Design review of a minibinder against cytochrome c from Gammaproteobacteria

Target cytochrome c sequence: MKNRFLVYLSLTVLLCAGSVSAEDEPNMIGTMGKMQLFLHKLSLSVEADNPKLADFYAHELEENIEAAKRIDEYHDIPVGQLTEAMLVPSFEAFESALESDDPEQIRSRMGELINACNACHQATDYGFIHIQPSESNPYMQSFEPKGD

Starting binder sequence: SELSEEELEEVEERTAQMMQFVREMLGGTDKVRLDDADFAKVRAMIKKAFRQGKTNAEVIKLVLKYLDKKQAEQEAEEAAQ

Co-folded model of the target and the binder:
């Protein structure tokens, strides 16, 4: 005697599969905007010799670099692969400089990080978007170390 | 291809700029190494693609595919040592 109910039971279990929620690919413009925001605040933290605040904004920038790695393409540009190849190595070198507490090395690696941003923009025909250091603090925020 | 002299000069300039970008990518990593013969192959590939009217984005994809293949070959050689 063959039990045909086990076959039907297996098939009906598959009918309860919920909808697959597509993971949101990060928005290119929004991700670049956040990277610029946190790069600017990171630069101001470095200029103020505020290592706690620099570490905080390095982490925020890193989260947005990780988001950029998840962008497959933008106008046929392989953003995620370029982020991995160009931006990640320069960011890791900058983080290492922060850990060394050497202000001259920190400034040098900040310059290289900015250069990596611009190298990708230039290579992808977006060279009209040029990232540069900023000396102004437009934020309602002090970057000076507190209690140090 | 029937490119004008001016168009061929633009291809040479774009090729040189893309080669500079490739060197910048490689300068940030130890995961893949190119010797002079490899760089000559990459330059020829880039130049051919631009002569065919490919965009910078299309050329970058070709370069990244070449570098991925090269990295895999070098990793396989090292594992066999």
């Amino acid at each position: 005697m063959k039990n045909r109910f086990l076959v039907y039971l297996s098939l009906t279990v598959l009918l309860c599969a919920g909808s697959v929620s597509a993971e949101d690919e990060p928005n290119m413009i929004g991700t670049m905007g956040k990277m610029q925001l946190f790069l600017h605040k990171l630069s101001l933290s470095v200029e103020a010799d505020n290592p706690k605040l620099a570490d905080f904004y390095a982490h925020e920038l890193e989260e947005n670099i990780e988001a950029a790695k998840r962008i497959d393409e933008y106008h046929d540009i392989p953003v995620g692969q370029l982020t991995e190849a160009m931006l990640v190595p320069s960011f890791e070198a900058f983080e290492s400089a922060l850990e060394s507490d050497d202000p001259e090395q920190i400034r040098s690696r900040m310059g290289e990080l900015i250069n990596a941003c611009n190298a990708c923009h230039q290579a992808t025909d977006y060279g009209f978007i040029h990232i540069q250091p900023s000396e102004s603090n437009p934020y309602m925020q002090s970057f000076e170390p507190k209690g140090d | 291809s029937e490119l004008s002299e001016e168009e061929l000069e633009e291809v040479e300039e774009r090729t040189a700029q893309m080669m500079q970008f490739v060197r910048e990518m490689l300068g940030g990593t130890d995961k893949v190494r190119l010797d002079d013969a490899d760089f000559a192959k990459v330059r020829a590939m880039i130049k051919k693609a631009f002569r065919q009217g490919k965009t910078n984005a299309e050329v970058i994809k070709l370069v990244l595919k070449y570098l991925d293949k090269k990295q895999a070959e070098q990793e396989a050689e090292e594992a066999a040592q």

All structures and binding outcomes described here were computed, and none was measured.

1. The first mutant combined Glu24Pro and Leu64Ile in the starting binder, which served as the initial reference. Glu24, in helix 1, had rested against target Met86, and Leu64, in helix 3, against target Pro78 and Gln81. Predicted affinity declined sharply. Both new residues kept those partners, although binder Ile60 lost contact with target Thr124. Proline may have distorted its helix, or the branched isoleucine may have fitted poorly, but the effects were not separated.

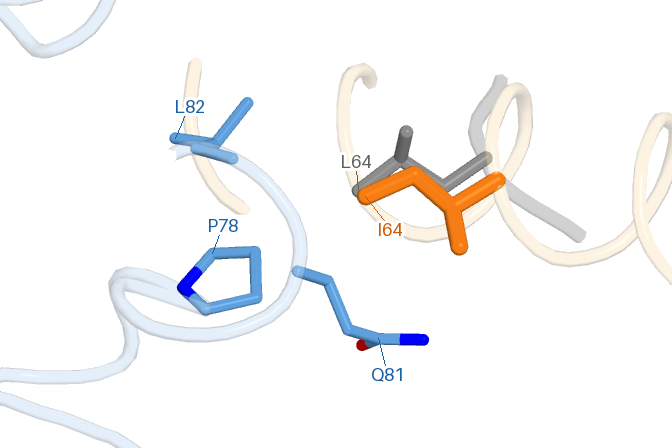
Leu64Ile beside target Pro78, Gln81 and Leu82, with the old side chain in gray, the new one in orange and target residues in blue. The close-ups each come from a single predicted structure, whose polar contacts are dashed; some don't hold up in repeat predictions, and the text doesn't count them.

2. The next mutant paired Phe21Trp with Asn56Tyr. Phe21, in helix 1, had lain against target Leu82, Met86, Ala119, Cys120 and Ala123. Asn56, in helix 3, had hydrogen-bonded to target Asp125 and the backbone of Ala123. Introduced into the reference, the pair produced a large loss in predicted binding. The binder could not be placed reliably on the target, so new contacts could not be read. Either larger side chain might have crowded the interface.

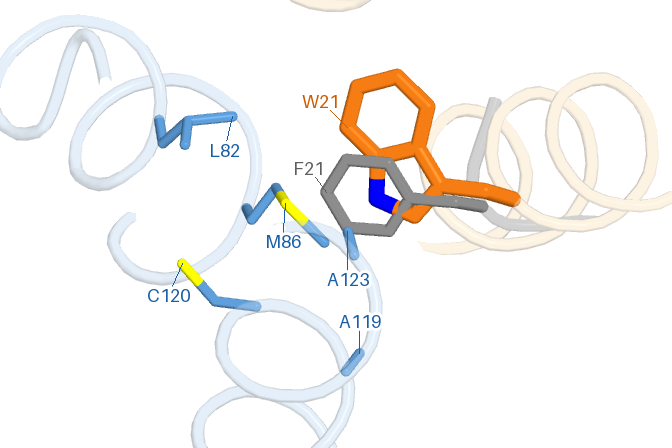
Phe21Trp with target Leu82, Met86, Ala119, Cys120 and Ala123.

3. Gln71Glu changed a helix 3 residue that had no persistent contact with the target. Relative to the reference, it seemed to leave modelled complex formation unaffected. The glutamate also stayed clear of the target, which probably explained why the added charge mattered so little. The reference was retained.

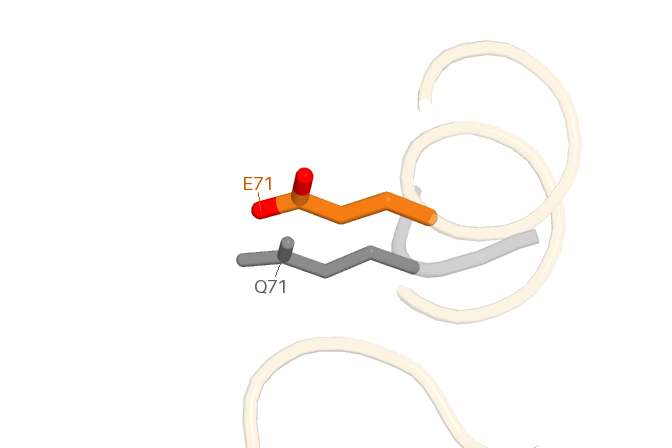
Gln71Glu, with no target residue near enough to be drawn.

4. Asn56Ser shortened the side chain that bonded to target Asp125 and the Ala123 backbone. With the binder carrying it, affinity was expected to hold steady, and the reference did not change. Serine kept a hydrogen bond to Asp125 but not to Ala123, and binder Met25 lost contact with target Ala85. A small polar group that could still reach Asp125 appeared to be enough here.

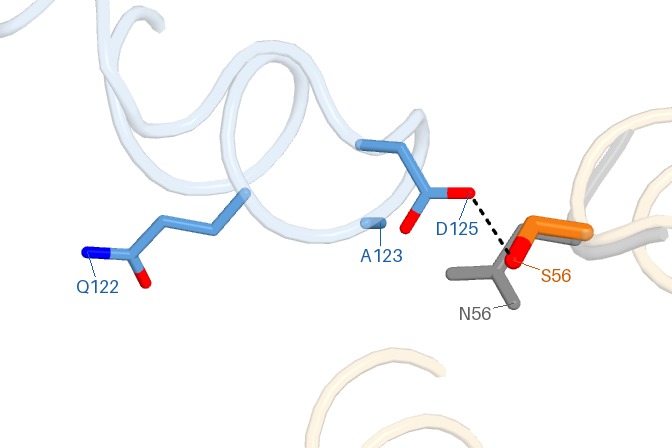
Asn56Ser with target Gln122, Ala123 and Asp125.

5. Asn56Tyr, this time alone, put an aromatic ring in place of the same hydrogen-bonding amide. The predicted consequence for complex formation was a large loss. Tyrosine lay against target Asp125 but made neither of the original hydrogen bonds. Since serine had managed without the bond to Ala123, the likelier causes were the missing bond to Asp125 or the ring's bulk. This mutation could have accounted for mutant 2 by itself, leaving the effect of Phe21Trp unknown.

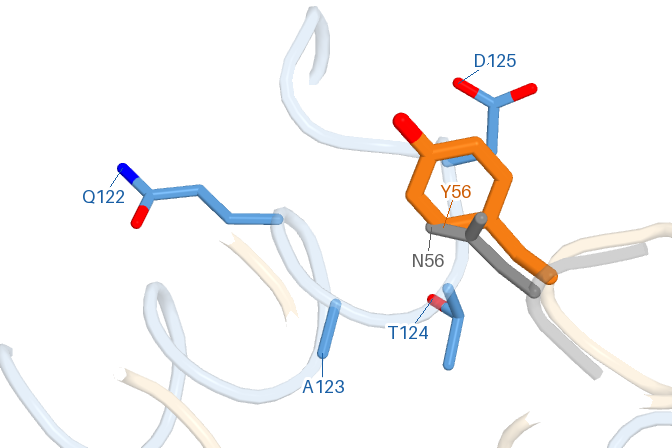
Asn56Tyr with target Gln122, Ala123, Thr124 and Asp125.

6. Ala57Leu enlarged a helix 3 residue that sat against Asp76 and Ile77 in a target loop. Applied to the reference, it strongly disfavored binding in the prediction. Leucine touched target Ile77 and Thr124, its backbone bonded to Asp125, and binder Lys31 gained a salt bridge to target Glu84. However, binder Asn56 lost its bond to target Ala123, and binder Ile60 came away from target Pro78 and Thr124. The extra bulk probably pushed helix 3 out of its close fit.

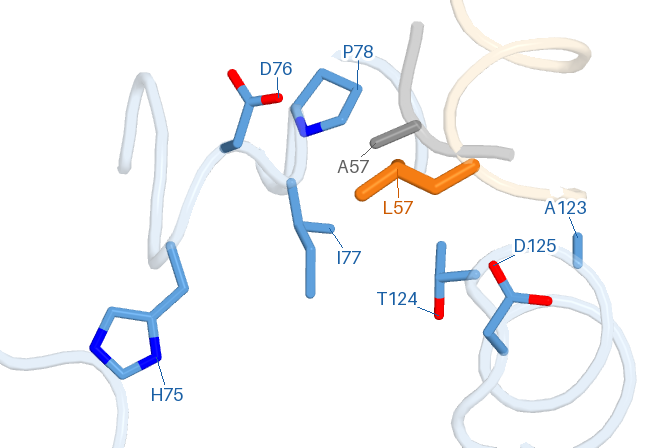
Ala57Leu with target His75, Asp76, Ile77, Pro78, Ala123, Thr124 and Asp125.

7. Leu64Phe placed an aromatic ring where leucine had touched target Pro78 and Gln81. For this mutant, predicted affinity improved, and it became the reference. Phenylalanine kept both partners and extended to target Leu82 and Ala85, while Lys31, in a binder loop, formed a salt bridge with target Glu84. The broad ring probably covered more of this largely nonpolar surface. The same salt bridge had appeared in mutant 6, so it was no guarantee of a gain.

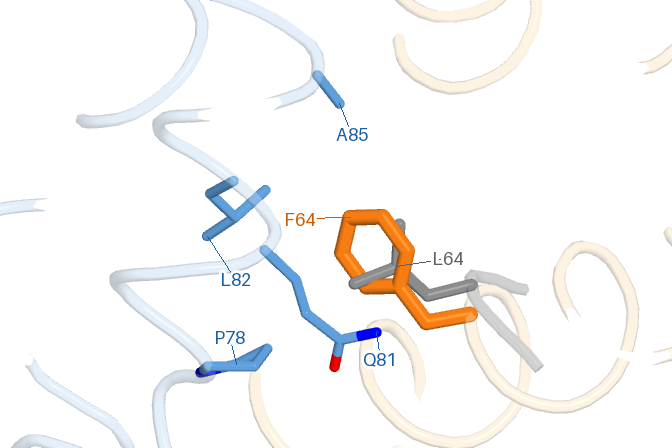
Leu64Phe with target Pro78, Gln81, Leu82 and Ala85.

8. Phe64Tyr added a hydroxyl to the ring that contacted target Pro78, Gln81, Leu82 and Ala85. In the new reference, it produced a large loss in computed binding. Tyrosine hydrogen-bonded to the backbone of target Gln81 but no longer reached Ala85. Binder Asn56 gained a backbone bond to target Asp125, while binder Lys61 lost contact with target Pro78 and binder Asp68 lost a hydrogen bond to target Gln81. Accommodating the hydroxyl may have shifted the ring and its neighbors, at a cost the new bonds did not repay.

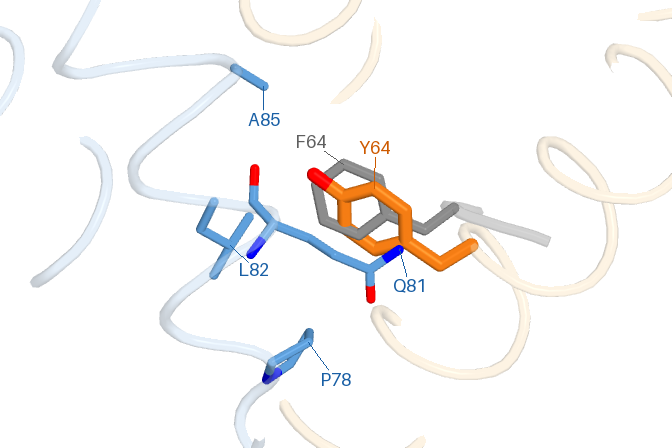
Phe64Tyr with target Pro78, Gln81, Leu82 and Ala85.

9. Phe21Asp substituted a short, charged side chain for the ring lying on target Leu82, Met86, Ala119, Cys120 and Ala123. Relative to the reference, it seemed to disfavor modelled complex formation heavily. Aspartate only grazed target Ala123. It probably left the hydrophobic patch uncovered, and that patch offered little to stabilize a carboxylate.

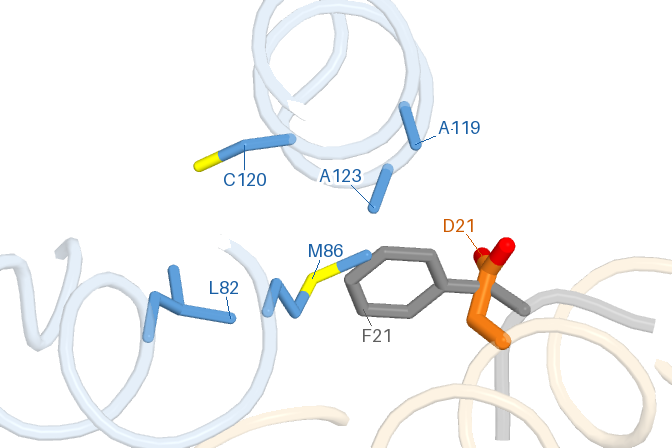
Phe21Asp with target Leu82, Met86, Ala119, Cys120 and Ala123.

10. Glu24Gln and Gly27Ala were made together in helix 1. Glu24 had touched target Met86, and Gly27 had no lasting target contact. With both in the binder, affinity was expected to stay about level, and neither was carried forward. Glutamine still lay against Met86, and alanine made no stable contact. The contact at position 24 therefore seemed to need no negative charge.

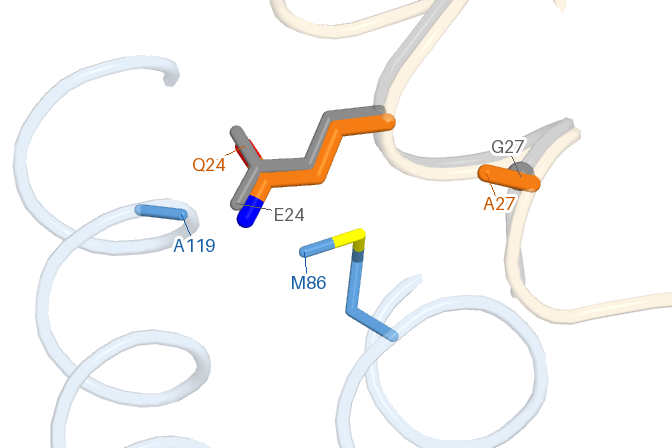
Glu24Gln and Gly27Ala with target Met86 and Ala119.

11. Phe64His put a smaller, more polar ring at the site bordered by target Pro78, Gln81, Leu82 and Ala85. The computed result for complex formation was a large loss. No dependable binding arrangement emerged, so contacts could not explain it. Taken with the tyrosine mutant, it suggested that a ring was useful here only if it was nonpolar.

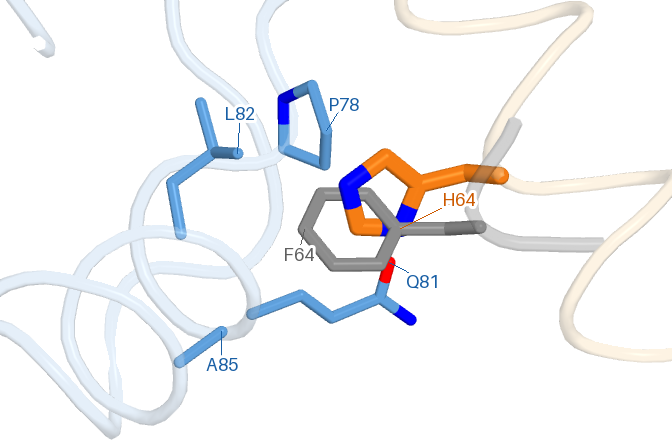
Phe64His with target Pro78, Gln81, Leu82 and Ala85.

12. Gly28Lys and Glu58Lys added lysines to helices 1 and 3. Gly28 had only brushed target Pro89, and Glu58 had no regular target partner. Applied to the reference, the pair favored binding in the prediction, and this mutant became the reference. Lys28 lay along target Met86 and Pro89 and hydrogen-bonded to Ser90, a setting that suited its nonpolar stem and polar tip. Lys58 scarcely touched target Asp76, although reversing the charge near that acidic residue may have helped. Neither mutation was tested alone, so the gain belonged to the pair.

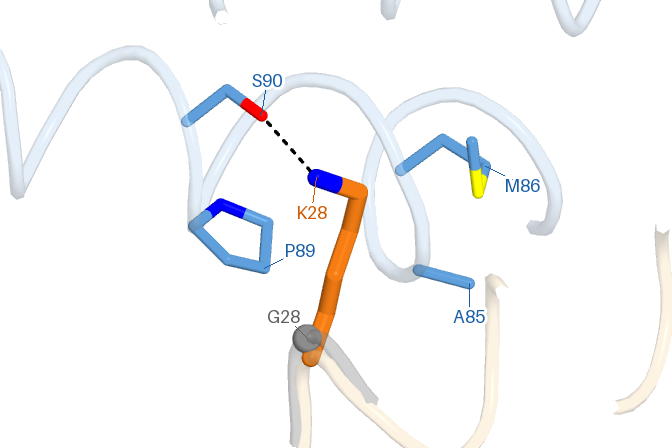
Gly28Lys with target Ala85, Met86, Pro89 and Ser90.

13. Asn56Arg was combined with Phe64Val. Asn56 had bonded to target Ala123 and Asp125 and touched Thr124, while Phe64 had covered target Pro78, Gln81, Leu82 and Ala85. For this mutant, predicted affinity fell steeply. Arginine touched the same target residues as asparagine and formed a salt bridge and a backbone bond with Asp125, but lost the bond to Ala123. Valine reached only target Gln81, and binder Lys61 no longer lay against target Asp76. Reduced coverage at position 64 was a plausible cause, though the long arginine could also have contributed.

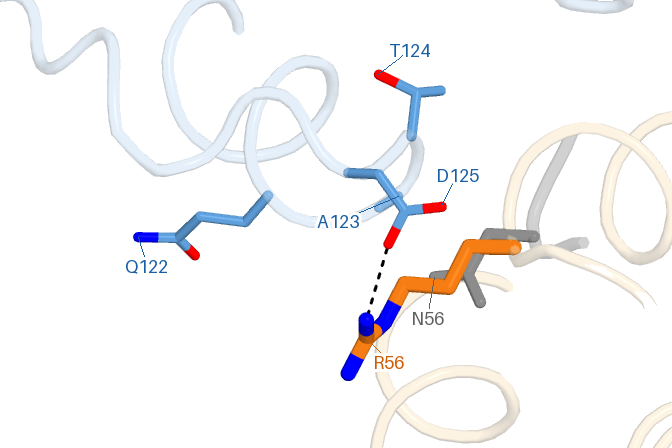
Asn56Arg with target Gln122, Ala123, Thr124 and Asp125.

14. Lys61Ile replaced a helix 3 lysine that formed salt bridges with target Glu73 and Asp76 and lay against Pro78. Introduced into the reference, it caused a large loss in predicted binding. The modelled binder had no well-defined position on the target. Isoleucine could not pair with the acidic loop, so the missing charge was a likely reason, although its shorter, branched shape may also have mattered.

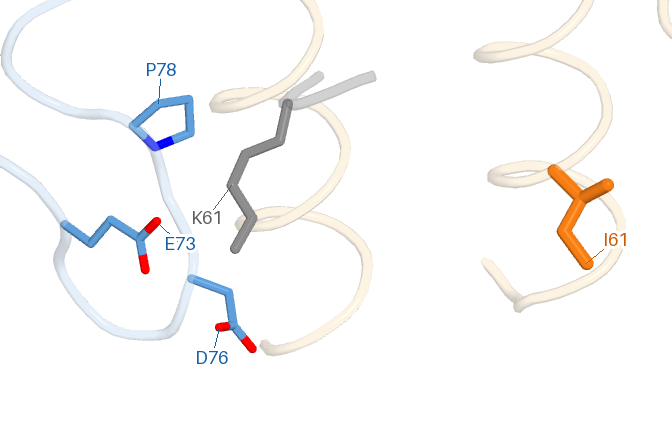
Lys61Ile, laid onto the earlier design's pose, with target Glu73, Asp76 and Pro78.

15. Phe64Gly removed the side chain resting on target Pro78, Gln81, Leu82 and Ala85. Compared with the reference, it appeared to disfavor modelled complex formation strongly. Glycine had no consistent target contact, binder Lys61 no longer lay against target Asp76, and binder Asp68 lost its bond to target Gln81. A new salt bridge from binder Lys58 to target Asp76 did not compensate. The vacated nonpolar surface was the probable cause, perhaps compounded by a more flexible helix.

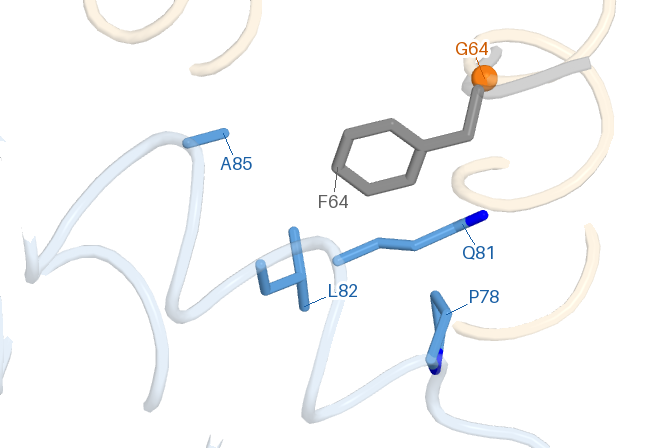
Phe64Gly with target Pro78, Gln81, Leu82 and Ala85.

16. Phe21Tyr was paired with Lys58Phe. Phe21 had occupied the patch formed by target Leu82, Met86, Ala119, Cys120 and Ala123, whereas Lys58 had made only a glancing contact with target Asp76. With the binder carrying both, affinity was expected to fall sharply. Tyrosine touched only target Gln122 and Ala123, Phe58 found no stable partner, and binder Glu24 and Lys28 both left target Met86. The hydroxyl may have driven the ring off the hydrophobic patch, but the lost charge at position 58 could have shared the blame.

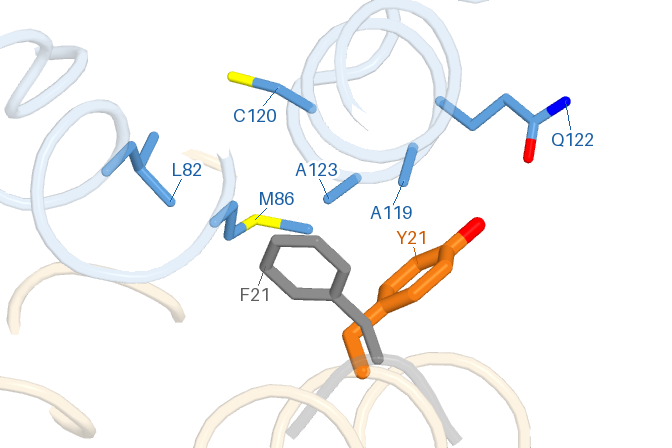
Phe21Tyr with target Leu82, Met86, Ala119, Cys120, Gln122 and Ala123.

17. Met25Gln and Lys28Leu were made together in helix 1. Met25 had lain against target Ala85 and Met86, and Lys28 had touched target Met86 and Pro89 and bonded to Ser90. The predicted consequence for complex formation was a loss, though a more moderate one. Glutamine kept only Met86, and leucine made no lasting contact. Binder Phe21 also lost target Ala119, and binder Glu24 lost target Met86. Helix 1 probably sat less snugly, through either the added polarity at position 25 or the lost reach and hydrogen bond at 28.

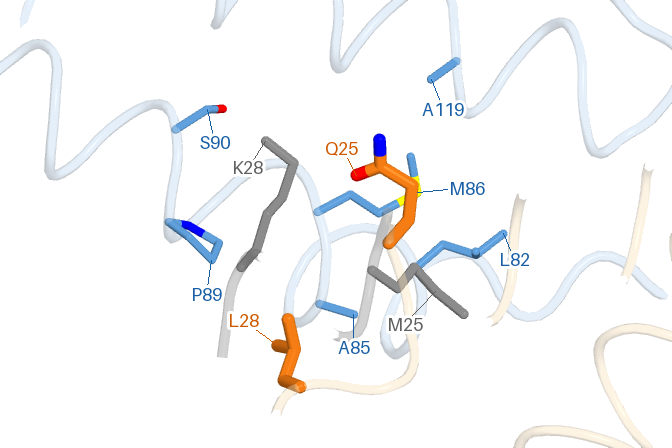
Met25Gln and Lys28Leu with target Leu82, Ala85, Met86, Pro89, Ser90 and Ala119.

The best design overall was mutant 12, which carried Gly28Lys, Glu58Lys and Leu64Phe. It was predicted to bind far better than the starting design, and its interface was modelled with confidence.

Final binder sequence: SELSEEELEEVEERTAQMMQFVREMLGKTDKVRLDDADFAKVRAMIKKAFRQGKTNAKVIKLVFKYLDKKQAEQEAEEAAQ

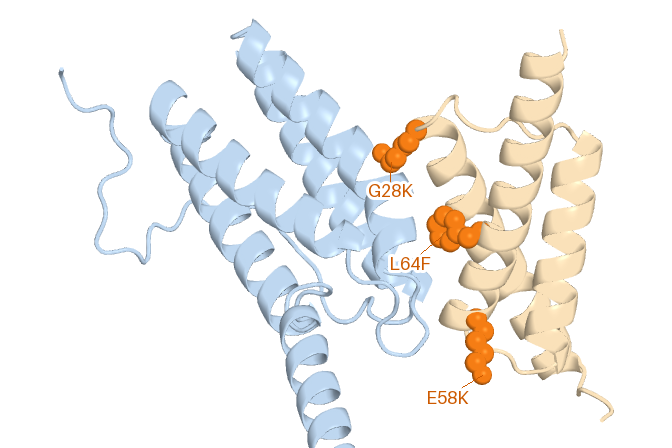
The whole final complex, with the target in pale blue, the binder in pale orange and the side chains that differ from the start as orange spheres.

The predictions favored a hydrophobic center built on phenylalanines at binder positions 21 and 64. Phe21 covered target Leu82, Met86, Ala119, Cys120 and Ala123, and Phe64 covered target Pro78, Gln81, Leu82 and Ala85. Binder Met25 and Ile60 added nonpolar contacts on the same surface, although Met25 was never changed alone and Ile60 was never changed.

Around that center, the predictions favored polar side chains matched to their neighbors. On the binder, these were a lysine at 61 for target Glu73 and Asp76, a compact asparagine or serine at 56 for target Asp125, and lysines at 28 and 58, taken as a pair, with Lys28 reaching target Ser90. Binder Lys31 and Asp68 supplied untested links to target Glu84 and Gln81. Position 57 did better with a small alanine, while positions 24, 27 and 71 tolerated conservative changes.

The predictions argued against aspartate at binder position 21, polar rings or glycine at 64, tyrosine at 56, leucine at 57 and isoleucine at 61. Proline at 24, tryptophan or tyrosine at 21, and isoleucine or valine at 64 were suspect but appeared only in double mutants. New hydrogen bonds and salt bridges did not rescue predicted binding in mutants that gave up close nonpolar contact.